Sequence changes in a minibinder against a Knr4/Smi1-like protein

The binder covers an exposed strand of its target and a largely hydrophobic patch between the sheet and a neighbouring helix. The target is a Knr4/Smi1-like domain-containing protein from Luteolibacter pohnpeiensis, and the binder is a 66-residue minibinder with one strand and two helices. All structures and outcomes here are computed by a prediction model, and real binding may differ.

Target sequence: MIRLPEIEKLGEPQQQSFREAIEFVLATPLEYFTRWMASNDLFGDDVRLASVIEWGDGQVSIGITQPWYPGVPADLRDIEQYFIHEGWQLLHDPSGHTVFFNYAFGVMAIDAVSRNCYLADYGLQPFDVILREPDENLERFLRIYPA

Starting binder: HIYILRIITLDIDKDKKDKKEIVMSLLNFALSQIEKDDDEGDEEDEENREQILKIVKKLIKIFLKN

The predicted pose of the binder on its target:
Amino acid sequence: MIRLPEIEKLGEPQQQSFREAIEFVLATPLEYFTRWMASNDLFGDDVRLASVIEWGDGQVSIGITQPWYPGVPADLRDIEQYFIHEGWQLLHDPSGHTVFFNYAFGVMAIDAVSRNCYLADYGLQPFDVILREPDENLERFLRIYPA
Amino acid sequence: HIYILRIITLDIDKDKKDKKEIVMSLLNFALSQIEKDDDEGDEEDEENREQILKIVKKLIKIFLKN
């Protein structure tokens, strides 16, 4: 049973507006494809399109593969240092969420937390970080200014 | 190197206004896979290219149905 506690944890009005602007609760199929392409381009990920199946009832199944990355969950300090070294800017987030922005690609990174970023001998690998382009409203909310 | 398979299932008929965007995004993703593969005669690269071409053909067919 899904309970309202998740909403109550984010119950401040500014948090609700931020959540609506991010579409934080659910990812659309289009957001998945954009996220996978950006992960390859920005993090050296290797997400591959493996199959497309059209079913008789109009449903389409998309299969992708991704490497199983070794290592352990990175701590938040290592994650922040990685993103800064790779040219991302840590954004001011009044709701307490960690958000990075890459001016070179115009892409924001959300949910860059320990469970989504592994640290191994070869370095830190983000693999399930949310990547999307902000619209004008979100740019103003997060104070993202043109370079 | 171990790979994880992920599957996402879409109901294209329910999301008709987004259908063109979804198919175009998949085509862009497929094209990005071809552009990353060098034209070298590597056996692994050739098999990957053939798989991507099959996917592109399916996407074009799905796109043309609507």

The binder's strand and flanking loops pair backbone to backbone with target V60, I62, I64, Q66 and W68. Its first helix lies against target F33, W36 and M37, and its second runs along target L49 to E54. Mutations always refer to the binder. Each variant is built on and compared with the template, the best design so far.

The variant I4H, T9D, D11R outperforms the starting design in silico by a wide margin. On the binder's strand, H4 keeps the backbone hydrogen bond to target Q66 and the packing on W68, and adds packing on Q66. D9 still hydrogen-bonds to target S61 but leaves Q59, which R11 in the following loop only grazes. Binder L10 gains contact with target F33, V60 and I62. This better seating may explain the gain, though no one mutation can be credited. All three are carried forward as the template.

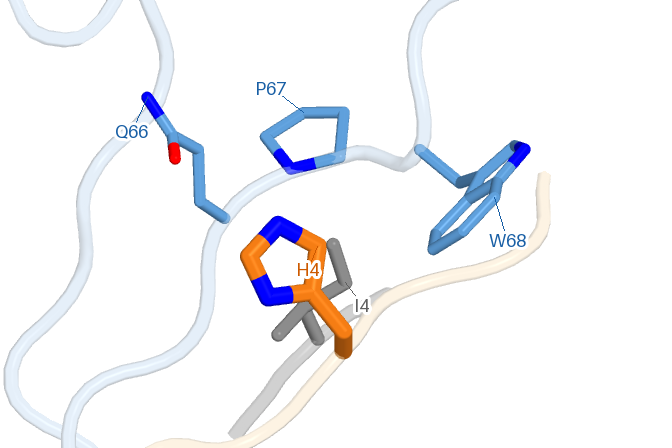
I4H beside target Q66, P67 and W68, with the old side chain in gray, the new one in orange and target residues in blue. Dashes in these pictures mark polar contacts in a single prediction; some don't hold up in repeat predictions, and the text doesn't count them.

With L10M and L59M, predicted binding is sharply reduced. M10 reaches target Y32 but loses F33 and V60, including the backbone bond to V60. M59, in the second helix, touches target V52 as leucine does. Binder I12 loses its backbone bond to target Q59, and binder K19 its links to E54 and G58. Flexible methionine may hold the loop less firmly than leucine.

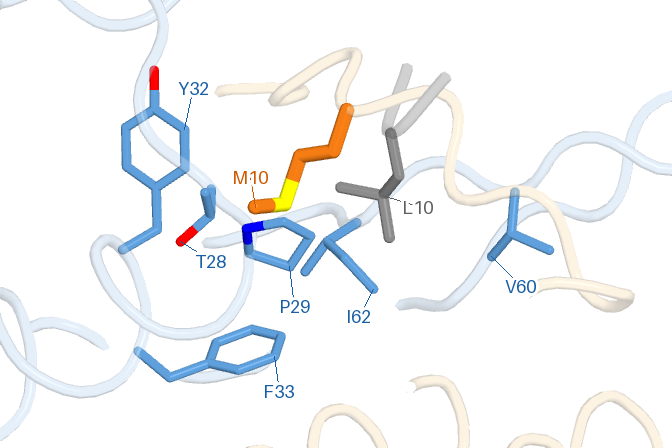
L10M among target P29, Y32, F33, V60 and I62.

H4Q, R11E and I52K together underperform in silico. Q4 retains the backbone bond and the contact with target W68 but no longer packs on Q66, perhaps for want of a flat ring. Binder positions 11 and 52 only skim the target before and after, so their charge changes are hard to judge.

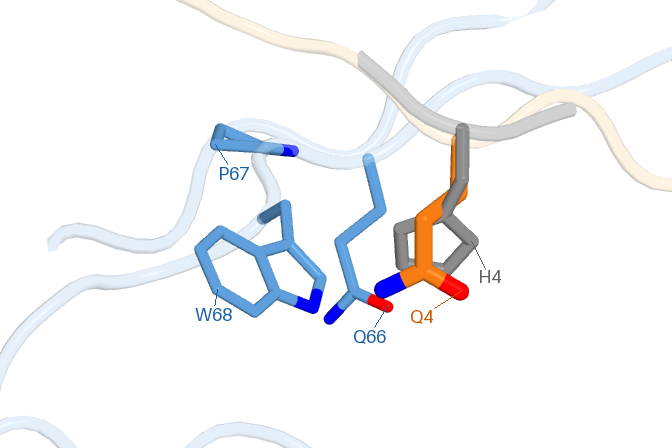
H4Q next to target Q66, P67 and W68.

Combining R6E, I8E and R11K is expected to reduce affinity greatly. The strand's backbone bonds survive, but binder E6 cannot form arginine's salt bridge with target D128, and E8 puts a carboxylate against the aromatic target residues Y32 and W36. Both are plausible costs. K11 shifts to target L26.

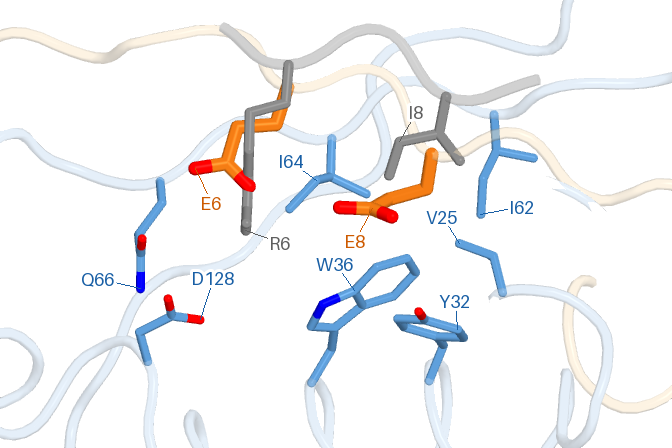
R6E and I8E near target Y32, W36, I64 and D128.

The pair I62E and K65R fares far worse in silico. In the template these second-helix positions both meet target E54, binder I62 by packing and K65 by a salt bridge. The variant has no reliably predicted pose, so repulsion between the new glutamate and E54 is only a possibility.

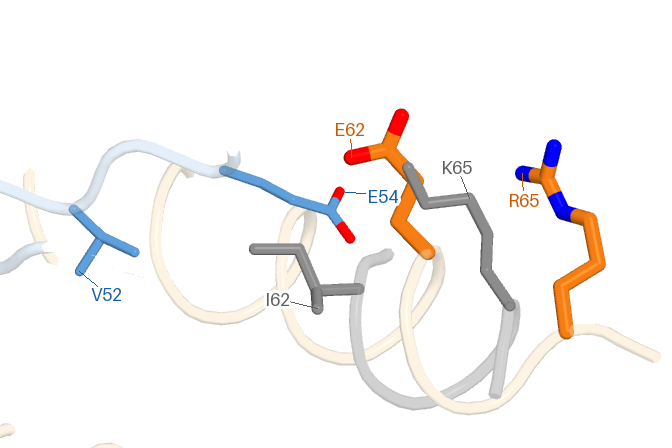
I62E and K65R near target V52 and E54, with the variant laid onto the earlier design's pose.

For L10F with L26I, predicted binding is much reduced. F10 holds target V60 and I62 but trades P29 and F33 for target I2, and the loop-region bonds of binder I12 and K19 disappear. I26, in the first helix, keeps all of leucine's partners, which suggests that the ring at position 10 is the poorer fit.

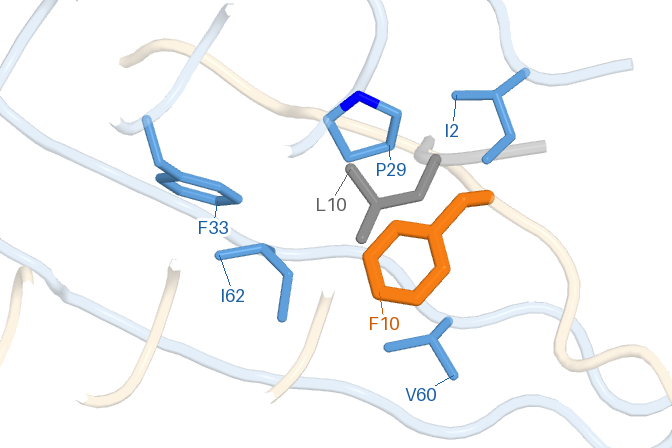
L10F among target I2, P29, F33, V60 and I62.

L10S, I12Q and Q51W underperform heavily in silico. The model cannot place this binder with confidence. Two hydrophobic loop residues that cover target V60 become polar, a likely cost, while tryptophan replaces the glutamine that bonds to the backbone of target A50.

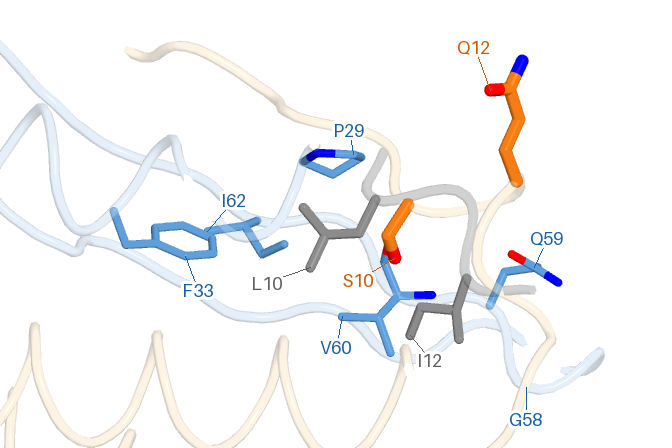
L10S and I12Q near target P29, F33, Q59, V60 and I62.

Introducing I12L and I55N is expected to reduce affinity. L12 still rests on target V60 but loses the backbone bond to Q59. N55, in the second helix, swaps packing on target L49 and A50 for hydrogen bonds to their backbone and touches S51 and V52. These bonds apparently do not make up for the losses, which include the binder K19 salt bridge.

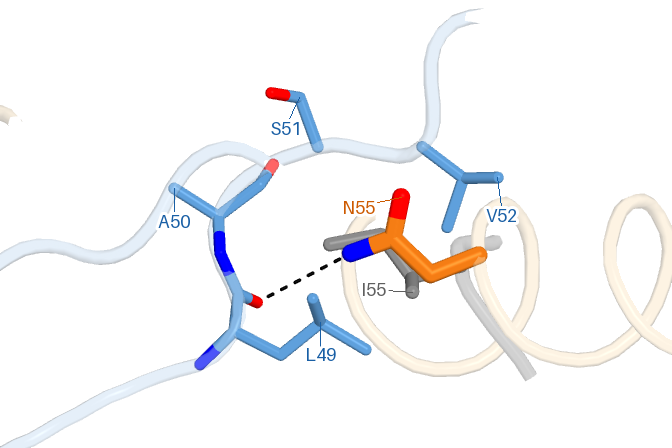
I55N along target L49, A50, S51 and V52.

Predicted binding drops steeply with L5Y, R11K and L26I. On the strand, Y5 keeps target G63 and T65 and adds a hydrogen bond to S51, while K11 remains marginal. I26 now reaches only target F33, losing L49 and I62. The same mutation keeps those contacts alongside L10F, so this loss seems to depend on context. Binder I12 and K19 again lose their bonds.

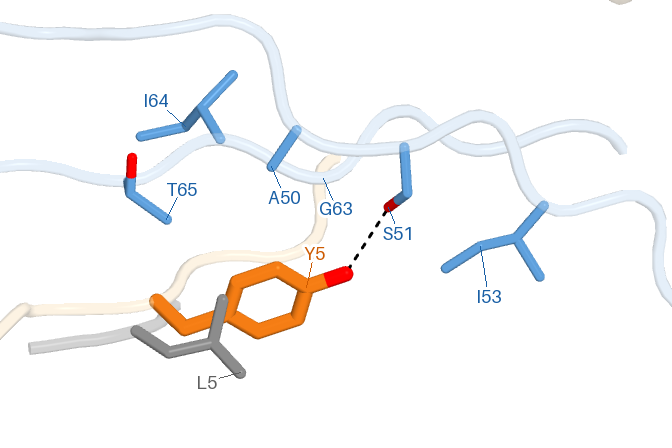
L5Y near target S51, G63 and T65.

The variant R11K, K58L falls far behind the template in silico. Binder K58 donates a hydrogen bond from the second helix to the backbone of target V52, which a leucine side chain cannot do, and L58 finds no lasting partner. K11 hardly meets the target, and neighbouring binder I12 lets go of Q59 and V60. Either mutation could be responsible.

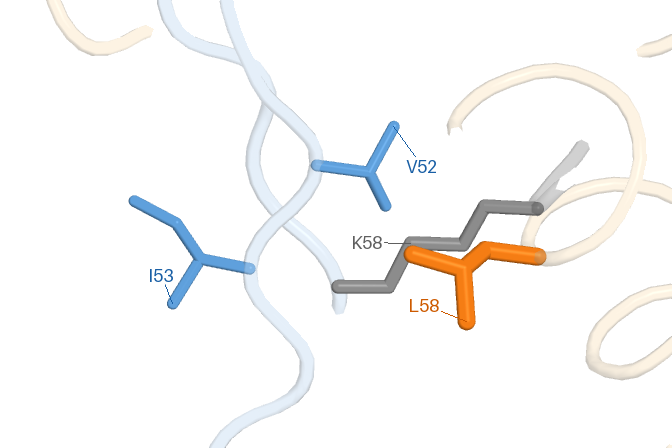
K58L beside target V52 and I53.

R11N, L59F and I62Q are expected to reduce affinity substantially. N11 packs on target Q59, but F59 moves from target V52 to target I62, and Q62 makes only glancing contact with E54 and V60. Aliphatic side chains may seat the second helix better. The hydrogen bond from binder D9 to target S61 also goes.

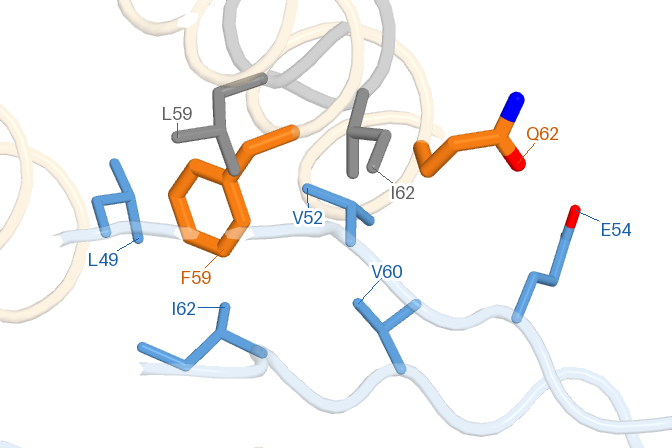
L59F and I62Q near target V52, E54, V60 and I62.

With R6V, L59Y and I62H, the design again underperforms by a large margin in silico. No dependable pose emerges. Valine cannot form the salt bridge to target D128, and two polar rings replace the aliphatic residues facing target V52 and E54, but their separate effects are unknown.

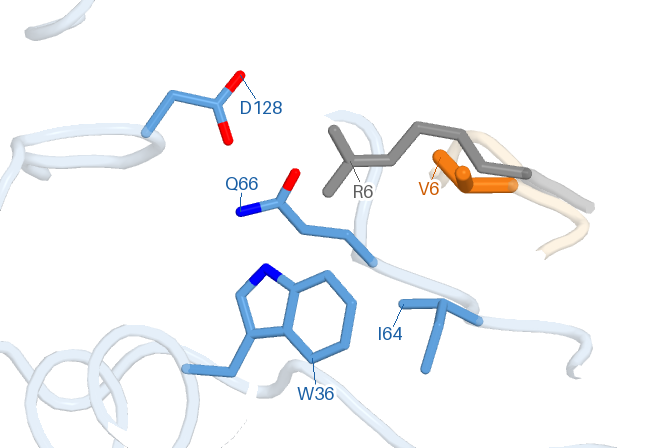
R6V near target W36, I64, Q66 and D128, with the variant laid onto the earlier design's pose.

I12K and K19P leave predicted binding greatly reduced. Neither new residue keeps a stable contact. The loop loses its packing on target V60 and the position 12 bond to Q59, although binder R11 gains a bond there. Proline, in the first helix, lacks the amine that links K19 to target E54 and G58, and may also distort the helix.

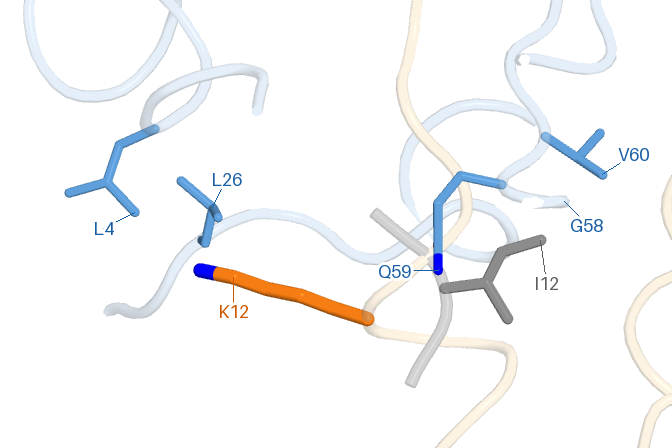
I12K near target G58, Q59 and V60.

L10I with S25Q underperforms in silico. I10 preserves the backbone bond and most of leucine's packing but misses target F33, perhaps because it branches closer to the backbone. Q25, in the first helix, keeps F33 and adds target L30, while binder E21 loses L30.

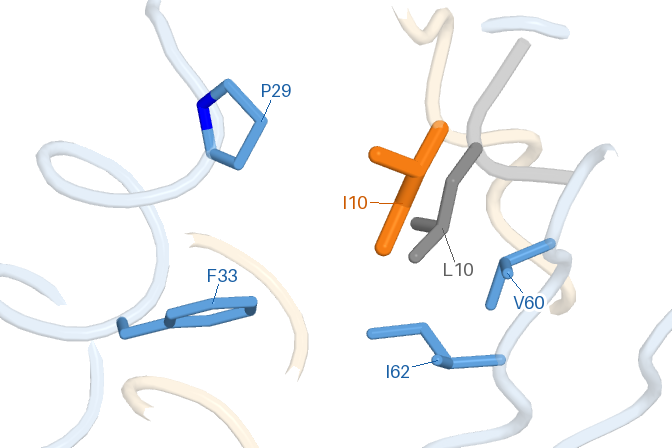
L10I among target P29, F33, V60 and I62.

A large reduction in affinity is expected from K16R and K65N. The loop residue at position 16 goes from no regular contact to brushing target P29. N65, shorter and neutral, loses the salt bridge to target E54, a likely cost. Binder I12 also comes away from target Q59 and V60, which the local changes do not readily explain.

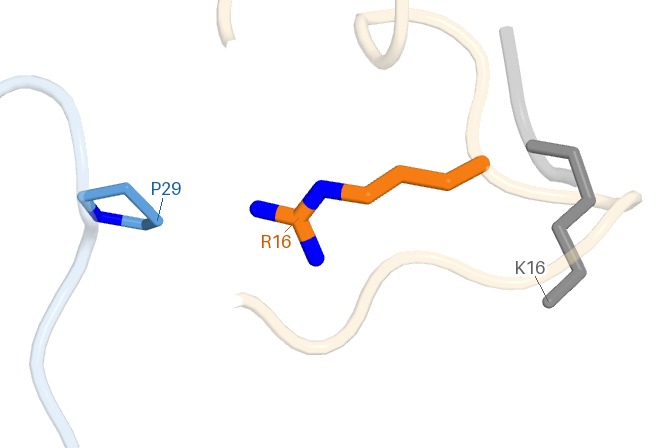
K16R near target P29, with the old binder laid onto the new pose.

Predicted binding is strongly reduced by L5I, L10F and K58H. I5 loses its packing on target G63 and only skims I64 and T65. F10 once more misses target F33, and H58 touches V52 without lysine's hydrogen bond. Each mutation gives something up, so the cost may be shared.

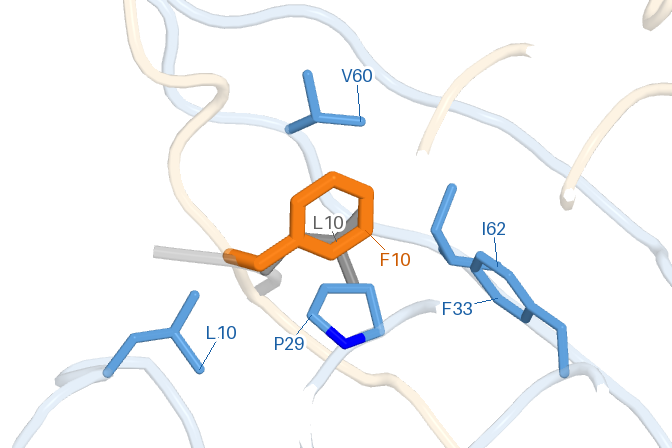
L10F among target P29, F33, V60 and I62.

The pair I2P and S32R outperforms the template in silico. Near the binder's N terminus, P2 keeps both the backbone bond and the packing with target W68. In the first helix, S32 scarcely reaches target M37, whereas R32 packs on it and forms a salt bridge with D41. Arginine's long stem and charged tip suit this pair of neighbours and probably help, though proline may contribute too. Both mutations join the template.

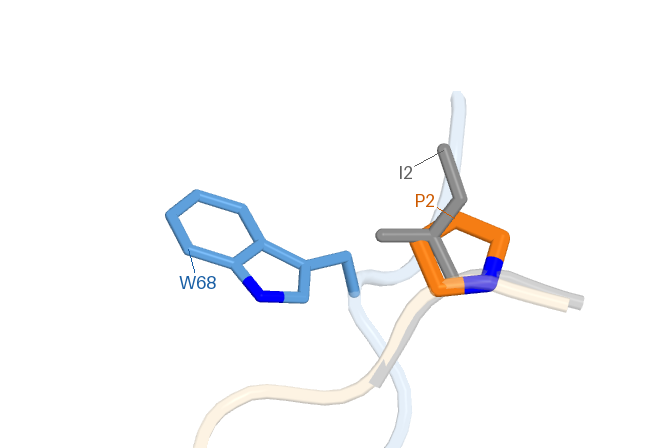
I2P against target W68.

Against this template, R6H, S25V and F29M are expected to reduce affinity. H6 keeps the backbone bond to target I64 but loses the D128 salt bridge. In the first helix, V25 adds contact with target M37, while M29 loses W36 and V47. A narrow methionine probably fills this broad hydrophobic site less well than phenylalanine.

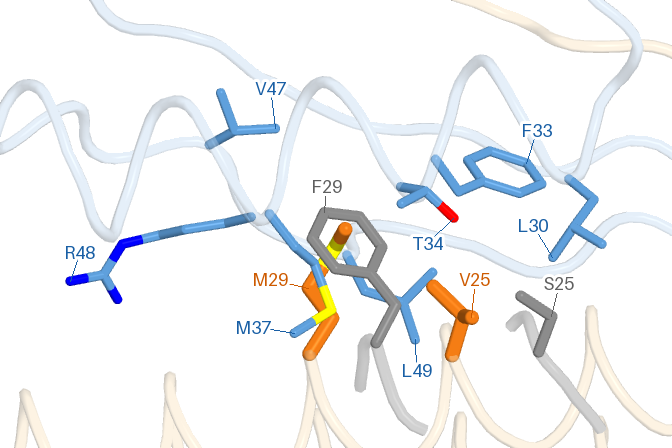
F29M and S25V near target F33, M37, V47, R48 and L49.

I12Q, I22F and S25R underperform markedly in silico. Q12 gives up target V60 and the backbone bond to Q59. In the first helix, F22 keeps target P29 and L30 but loses F33, and R25 adds L30. Binder L10 also loses F33, so the larger side chains may crowd that patch.

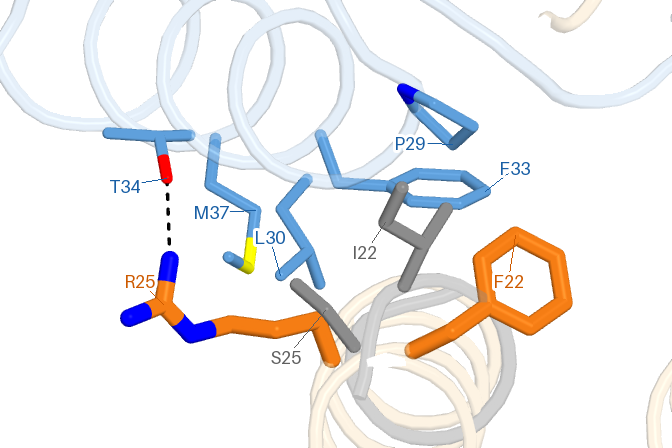
I22F and S25R near target P29, L30 and F33, with the old binder laid onto the new pose.

The best design overall carries I2P, I4H, T9D, D11R and S32R. It far outperforms the starting binder in silico, and its interface is predicted with confidence.

Final binder: HPYHLRIIDLRIDKDKKDKKEIVMSLLNFALRQIEKDDDEGDEEDEENREQILKIVKKLIKIFLKN

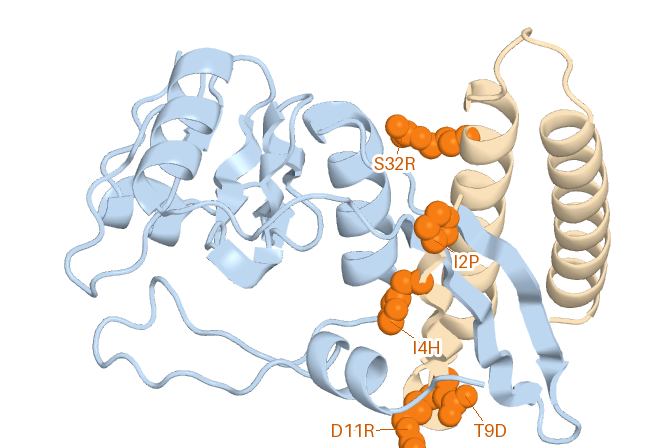
The whole final complex, with the target in pale blue, the binder in pale orange and side chains that differ from the start as orange spheres.

The predictions favor a binder that pairs its backbone with target V60 through W68 and holds the following loop against Q59. Hydrophobic side chains carry the centre: binder I8 on target W36, L10 among P29, F33, V60 and I62, I12 on V60, I22 and L26 on F33, and aromatic F29 across W36, M37 and L49. Leucine looks best at position 10, since every variant replacing it underperforms in silico. Along the second helix, aliphatic residues are favored at binder positions 55, 59 and 62.

Around this centre, the predictions favor long basic side chains: binder R6 for target D128, R32 for D41, K19 and K65 for E54, and K58 for the V52 backbone. H4, D9 and R11 are favored as a set. The changes to avoid are those that remove these positive charges, put polar groups at the hydrophobic positions, add bulky rings at positions 10, 22 or 59, or loosen the bonds made by binder I12 and K19. Because every variant combines mutations, these preferences for individual positions remain inferences.